Scientist: How does an antibody grip a surface where greasy side chains lie among charged ones? It has to cover the former without leaving the latter short of polar partners. Our target is a DUF7662 domain-containing protein from Hyphomicrobiales.

Its sequence is: MATYEMLTHYLAGRRENELILSLDKIEEIIGSPLPVTARKRPQYWANVVKDEQRSPPNRAARKAGYQAFLIPSLQQVRFLKSQN

The starting antibody Fv, numbered sequentially along each chain, is: VH: QVQLVESGGGVVQPGRSLRLSCAASGFTFSDYGMHWVRQAPGKGLEWVAIILPDGSRKYYADSVKGRFTISRDNSKNTLHLQMNSLRAEDTAIYYCARTRPYSGGGLYSDIIDVWGQGTTVTVSS VL: QSVLTQPPSVSEAPRQRVTISCSGSSSDFNLTLANWYQQFPGKAPKLLIYYNRFRPSGVSDRFSGSKSGTSASLAISGLQSEDEAYYYCAALDYDGTSLVFGGGTKLTVL

Colleague: Every structure here, and every verdict on binding, is computed rather than measured. Each mutant is built on and compared with the best design so far, which we call the template.

Scientist: Light-chain Y50, in the framework, touches and hydrogen-bonds to target E18. What does Y50→L do?

Colleague: It is predicted to bind worse, with no reliable pose. Leucine has no hydroxyl, so the glutamate probably loses a partner.

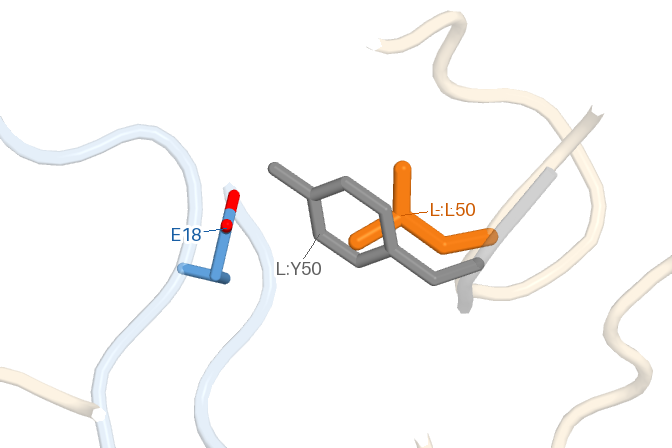
Light-chain Y50→L is shown with the old side chain gray, the new one orange and target E18 blue. These views use one predicted model apiece and draw its polar contacts as dashes; the text follows the consensus of the predictions, so the two can differ.

Scientist: Light-chain L33 rests against target F69, R78 and L80. What about L33→A?

Colleague: That is expected to be a weaker binder. Its placement is uncertain, but a methyl group likely cannot fill the space leucine occupies.

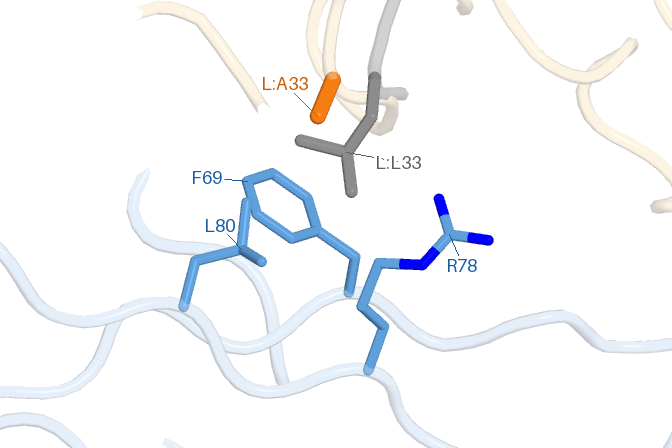
Light-chain L33→A appears with target F69, R78 and L80.

Scientist: And light-chain F54→R, where the ring lies against target N17 and L80?

Colleague: It is predicted to be very harmful. No dependable pose emerges; presumably a flexible, charged side chain covers L80 poorly.

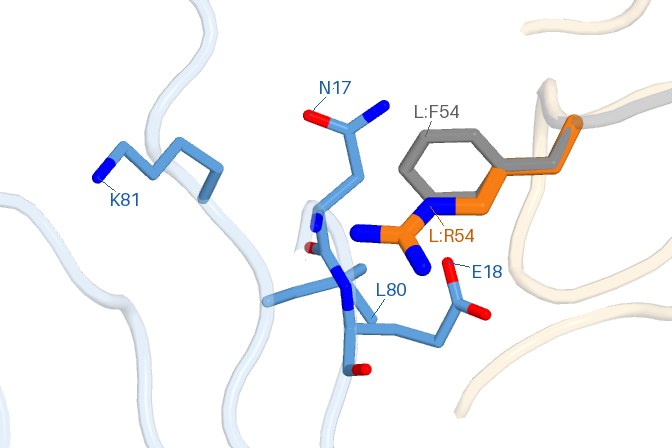
Light-chain F54→R is overlaid on the template's pose, beside target N17, E18, L80 and K81.

Scientist: The backbone of light-chain G96 hydrogen-bonds to target S73. How does G96→P fare?

Colleague: Predicted binding is about the same, so the template stays. Proline makes no lasting contact, and hydrogen bonds from heavy-chain R57 to target S73 and light-chain Y94 to target Q43 disappear. Perhaps in compensation, light-chain T97 bonds to S73 and heavy-chain L107 settles against target I20.

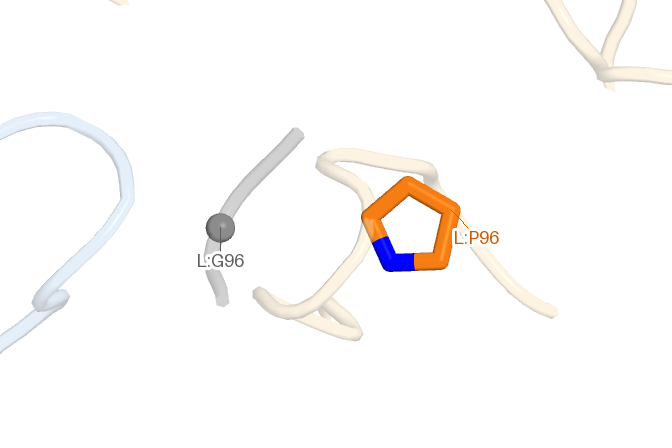
Light-chain G96→P is shown with the template overlaid on the mutant's pose.

Scientist: Heavy-chain D110 forms a salt bridge with target R78. What happens with D110→Y?

Colleague: The mutant is predicted to bind far worse, and its pose is unresolved. Tyrosine removes the charge and adds bulk, and either could be responsible.

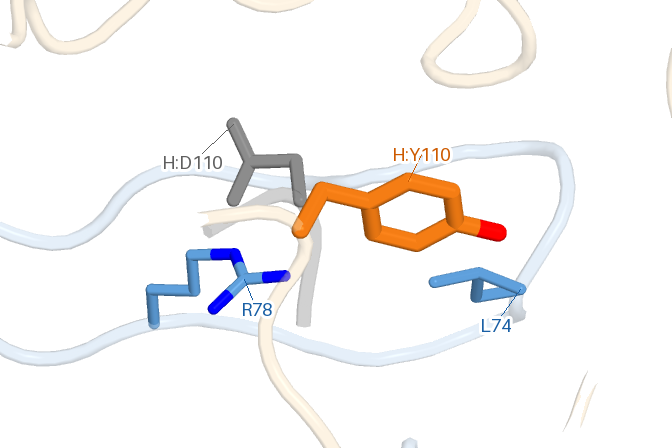
Heavy-chain D110→Y appears with target L74 and R78.

Scientist: Light-chain L92 sits against target I71. What of L92→R?

Colleague: Expect a much weaker binder. There is no trustworthy pose, but burying a charge against isoleucine is probably costly, and nearby target R78 may repel it.

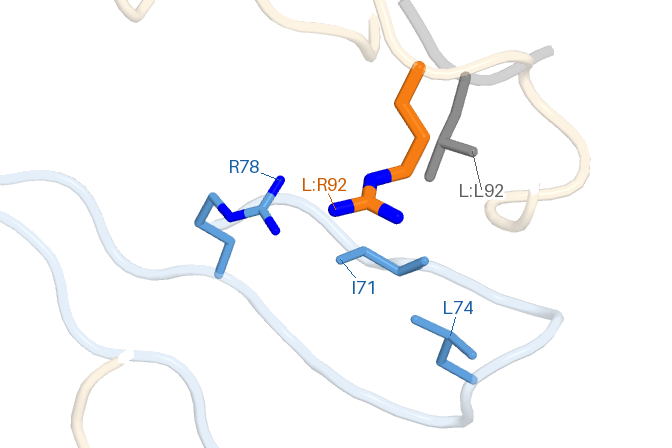
Light-chain L92→R appears with target I71, L74 and R78.

Scientist: Suppose the partner of target R78 becomes glutamine, heavy-chain D110→Q?

Colleague: That is predicted to be very harmful, leaving no clear pose. Glutamine is smaller than tyrosine and can hydrogen-bond, so the missing negative charge looks like the shared problem.

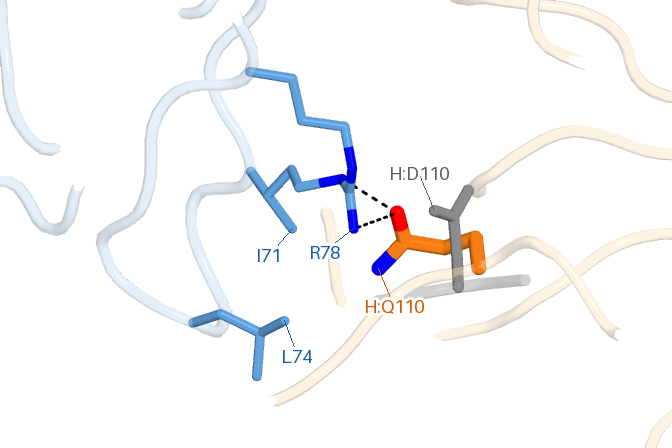
Heavy-chain D110→Q appears with target I71, L74 and R78.

Scientist: And light-chain L92→A, at the contact with target I71?

Colleague: It is predicted to bind worse, again without a settled pose. Alanine adds no charge, which suggests that leucine's nonpolar bulk itself matters.

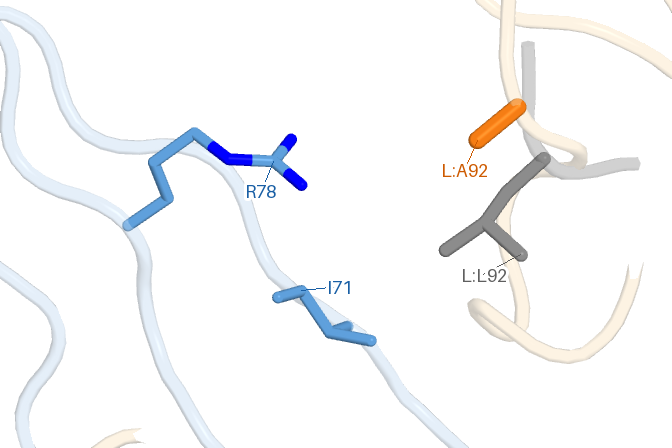
Light-chain L92→A appears with target I71 and R78.

Scientist: Heavy-chain L107, in CDR-H3, only grazes target I20 and Q76. What does L107→H do?

Colleague: It is predicted to bind far better and becomes the template. The H107 backbone hydrogen-bonds to target R78, while heavy-chain Y102 gains contact with target L19 and a hydrogen bond to the backbone of target I20. Leucine has the same backbone atoms, so histidine probably acts indirectly, by reseating the loop along the target's strands.

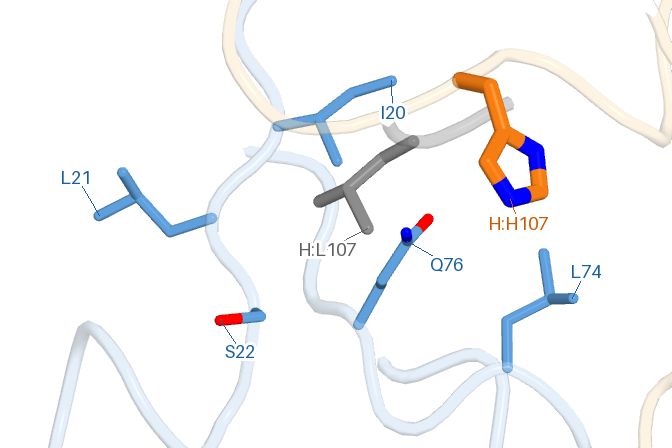
Heavy-chain L107→H appears with target I20, L21, S22, L74 and Q76.

Scientist: Heavy-chain L52 leans on target L74. How about L52→F?

Colleague: This mutation is predicted to be harmful. Phenylalanine still touches L74, so the contacts don't explain the loss.

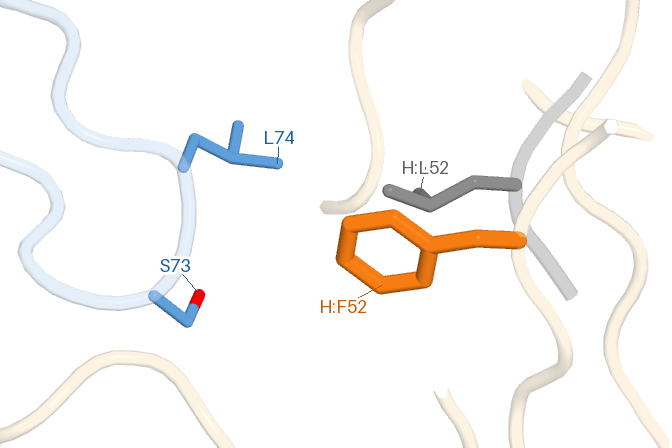
Heavy-chain L52→F appears with target S73 and L74.

Scientist: Light-chain Y51 hydrogen-bonds to target R78 and lies against it and L80. What follows from Y51→T?

Colleague: It is expected to be a stronger binder, and is carried forward. Threonine hydrogen-bonds to both target E18 and R78, and touches E18 and L80. Heavy-chain Y108 now contacts that charged pair, and the heavy-chain H107 backbone bonds to target Q76. The smaller side chain may make room for CDR-H3, although light-chain L33 loses its packing against L80, as do light-chain Y50 and F54 against E18.

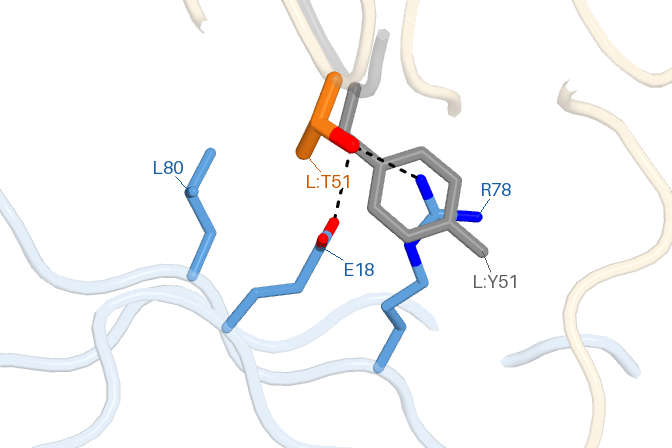
Light-chain Y51→T appears with target E18, R78 and L80.

Scientist: Light-chain N30 just brushes target F69. And N30→G?

Colleague: It is predicted to be harmless, but brings no gain and isn't kept. Glycine is similarly peripheral, so this side chain probably contributes little.

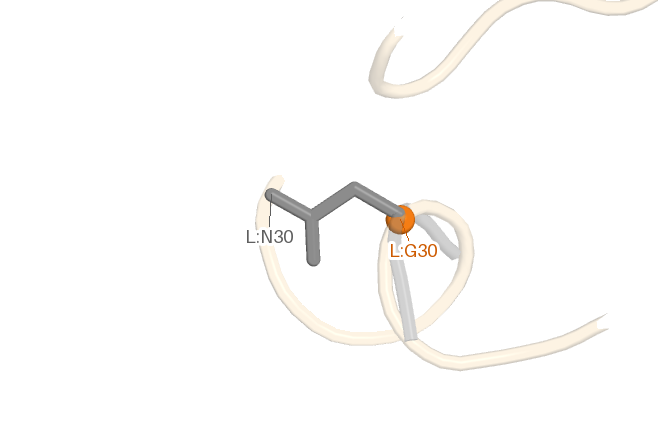
Light-chain N30→G is shown, with no target residue near enough to draw.

Scientist: What about heavy-chain D110→N together with light-chain F54→Y? The aspartate pairs with target R78, and the phenylalanine touches target N17 and L80.

Colleague: The double mutant is predicted to bind far worse, with no reliable pose. Losing the salt bridge would fit the other D110 mutants, but the two effects cannot be separated here.

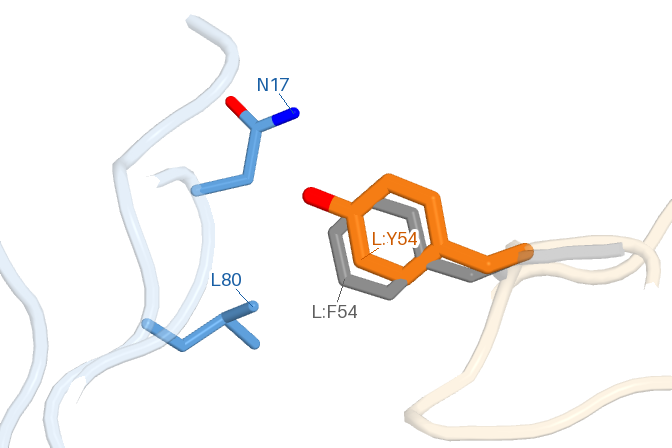
Light-chain F54→Y is overlaid on the template's pose, beside target N17 and L80.

Scientist: And light-chain G96→F, where glycine's backbone bonds to target S73?

Colleague: Predicted binding hardly changes, so the template keeps glycine. Phenylalanine preserves that bond and reaches target P42 and P72, but light-chain D95 loses a backbone bond to S73. These changes may cancel.

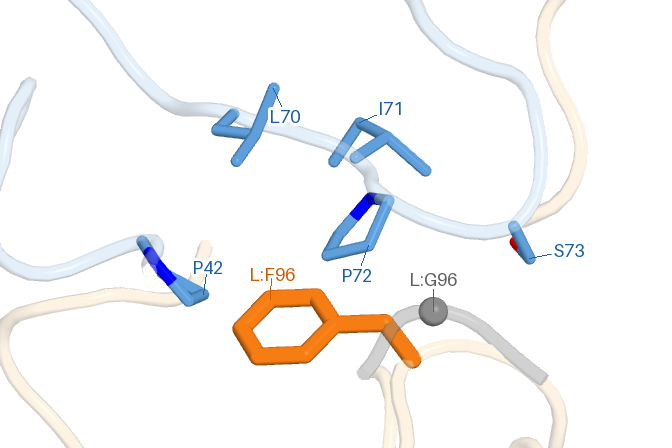
Light-chain G96→F appears with target P42, P72, S73 and their neighbours.

Scientist: Heavy-chain H107 hydrogen-bonds through its backbone to target Q76. What does H107→P give?

Colleague: A much weaker binder is expected. Proline only skims target L74 and Q76, and heavy-chain Y59 loses its bond to the target S73 backbone. Proline lacks an amide hydrogen and restricts the loop's shape, either of which could explain the missing bond to Q76.

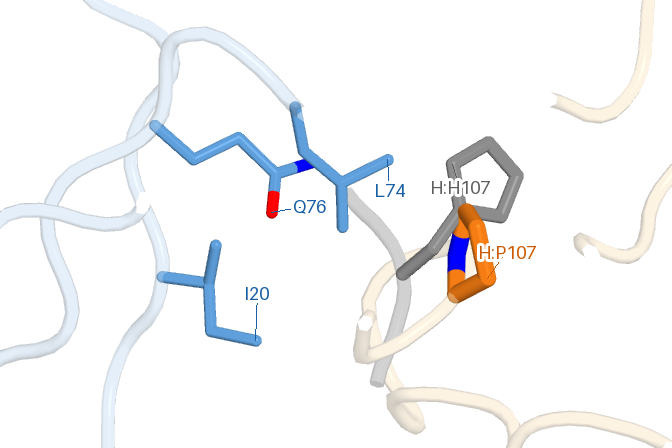
Heavy-chain H107→P appears with target I20, L74 and Q76.

Scientist: Heavy-chain R57 hydrogen-bonds to the backbone of target S73. How does R57→V compare?

Colleague: It is predicted to be harmless, and the template is unchanged. Valine has no persistent contact, so arginine's bond seems dispensable, perhaps because S73 has other partners.

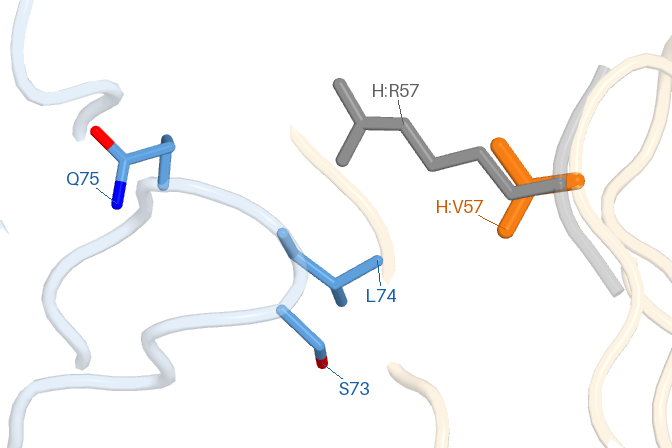
Heavy-chain R57→V appears with target S73, L74 and Q75.

Scientist: Consider light-chain F54→L with light-chain G96→F. The old residues meet target N17 and L80, and target S73, respectively.

Colleague: Together they are predicted to be helpful, and both enter the template. L54 keeps those contacts and adds target E18; F96 covers target P42 and P72 while retaining the S73 bond. Heavy-chain Y59 lets go of S73, and light-chain R53 of L80. Since G96→F alone is neutral on the same template, leucine probably makes the difference, perhaps by fitting more snugly, though it may need F96 to do so.

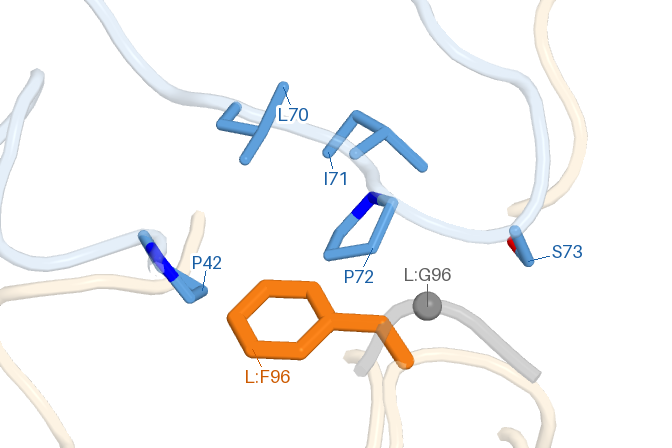
Light-chain G96→F in the double mutant appears with target P42, L70, I71, P72 and S73.

Scientist: Which design comes out best overall?

Colleague: The one carrying heavy-chain L107→H and light-chain Y51→T, F54→L and G96→F. It is predicted to bind far better than the start, with a confidently modelled interface.

Its sequence is: VH: QVQLVESGGGVVQPGRSLRLSCAASGFTFSDYGMHWVRQAPGKGLEWVAIILPDGSRKYYADSVKGRFTISRDNSKNTLHLQMNSLRAEDTAIYYCARTRPYSGGGHYSDIIDVWGQGTTVTVSS VL: QSVLTQPPSVSEAPRQRVTISCSGSSSDFNLTLANWYQQFPGKAPKLLIYTNRLRPSGVSDRFSGSKSGTSASLAISGLQSEDEAYYYCAALDYDFTSLVFGGGTKLTVL

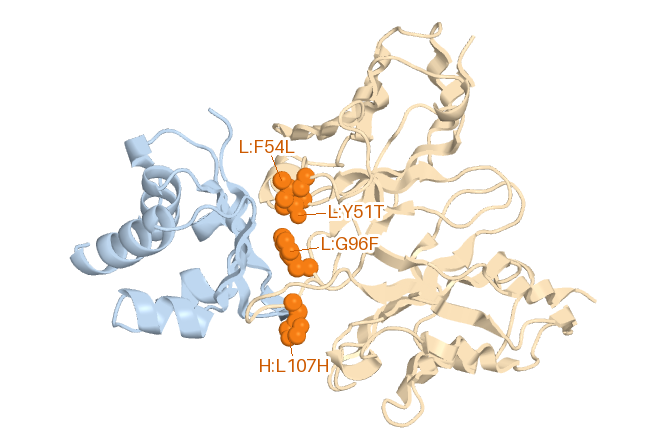
The final complex shows the target in pale blue, the binder in pale orange and the mutated side chains as orange spheres.

Scientist: So what does this target want from a binder?

Colleague: The predictions favor a carboxylate at heavy-chain 110 facing target R78, and a small hydroxyl side chain at light-chain 51 linking R78 with target E18. Around these, they favor leucines at light-chain 33, 54 and 92, covering target F69, L80 and I71. In CDR-H3, they prefer histidine at heavy-chain 107, its backbone bonded to target Q76, with heavy-chain Y102 and Y108 over target I20. Light-chain 30 and 96 and heavy-chain 57 look more tolerant.

They argue against neutralizing heavy-chain D110, putting proline at heavy-chain 107 or enlarging heavy-chain L52 to phenylalanine. On the light chain, they disfavor leucine in place of Y50, alanine at 33 or 92, and especially arginine at the nonpolar contacts made by 54 and 92.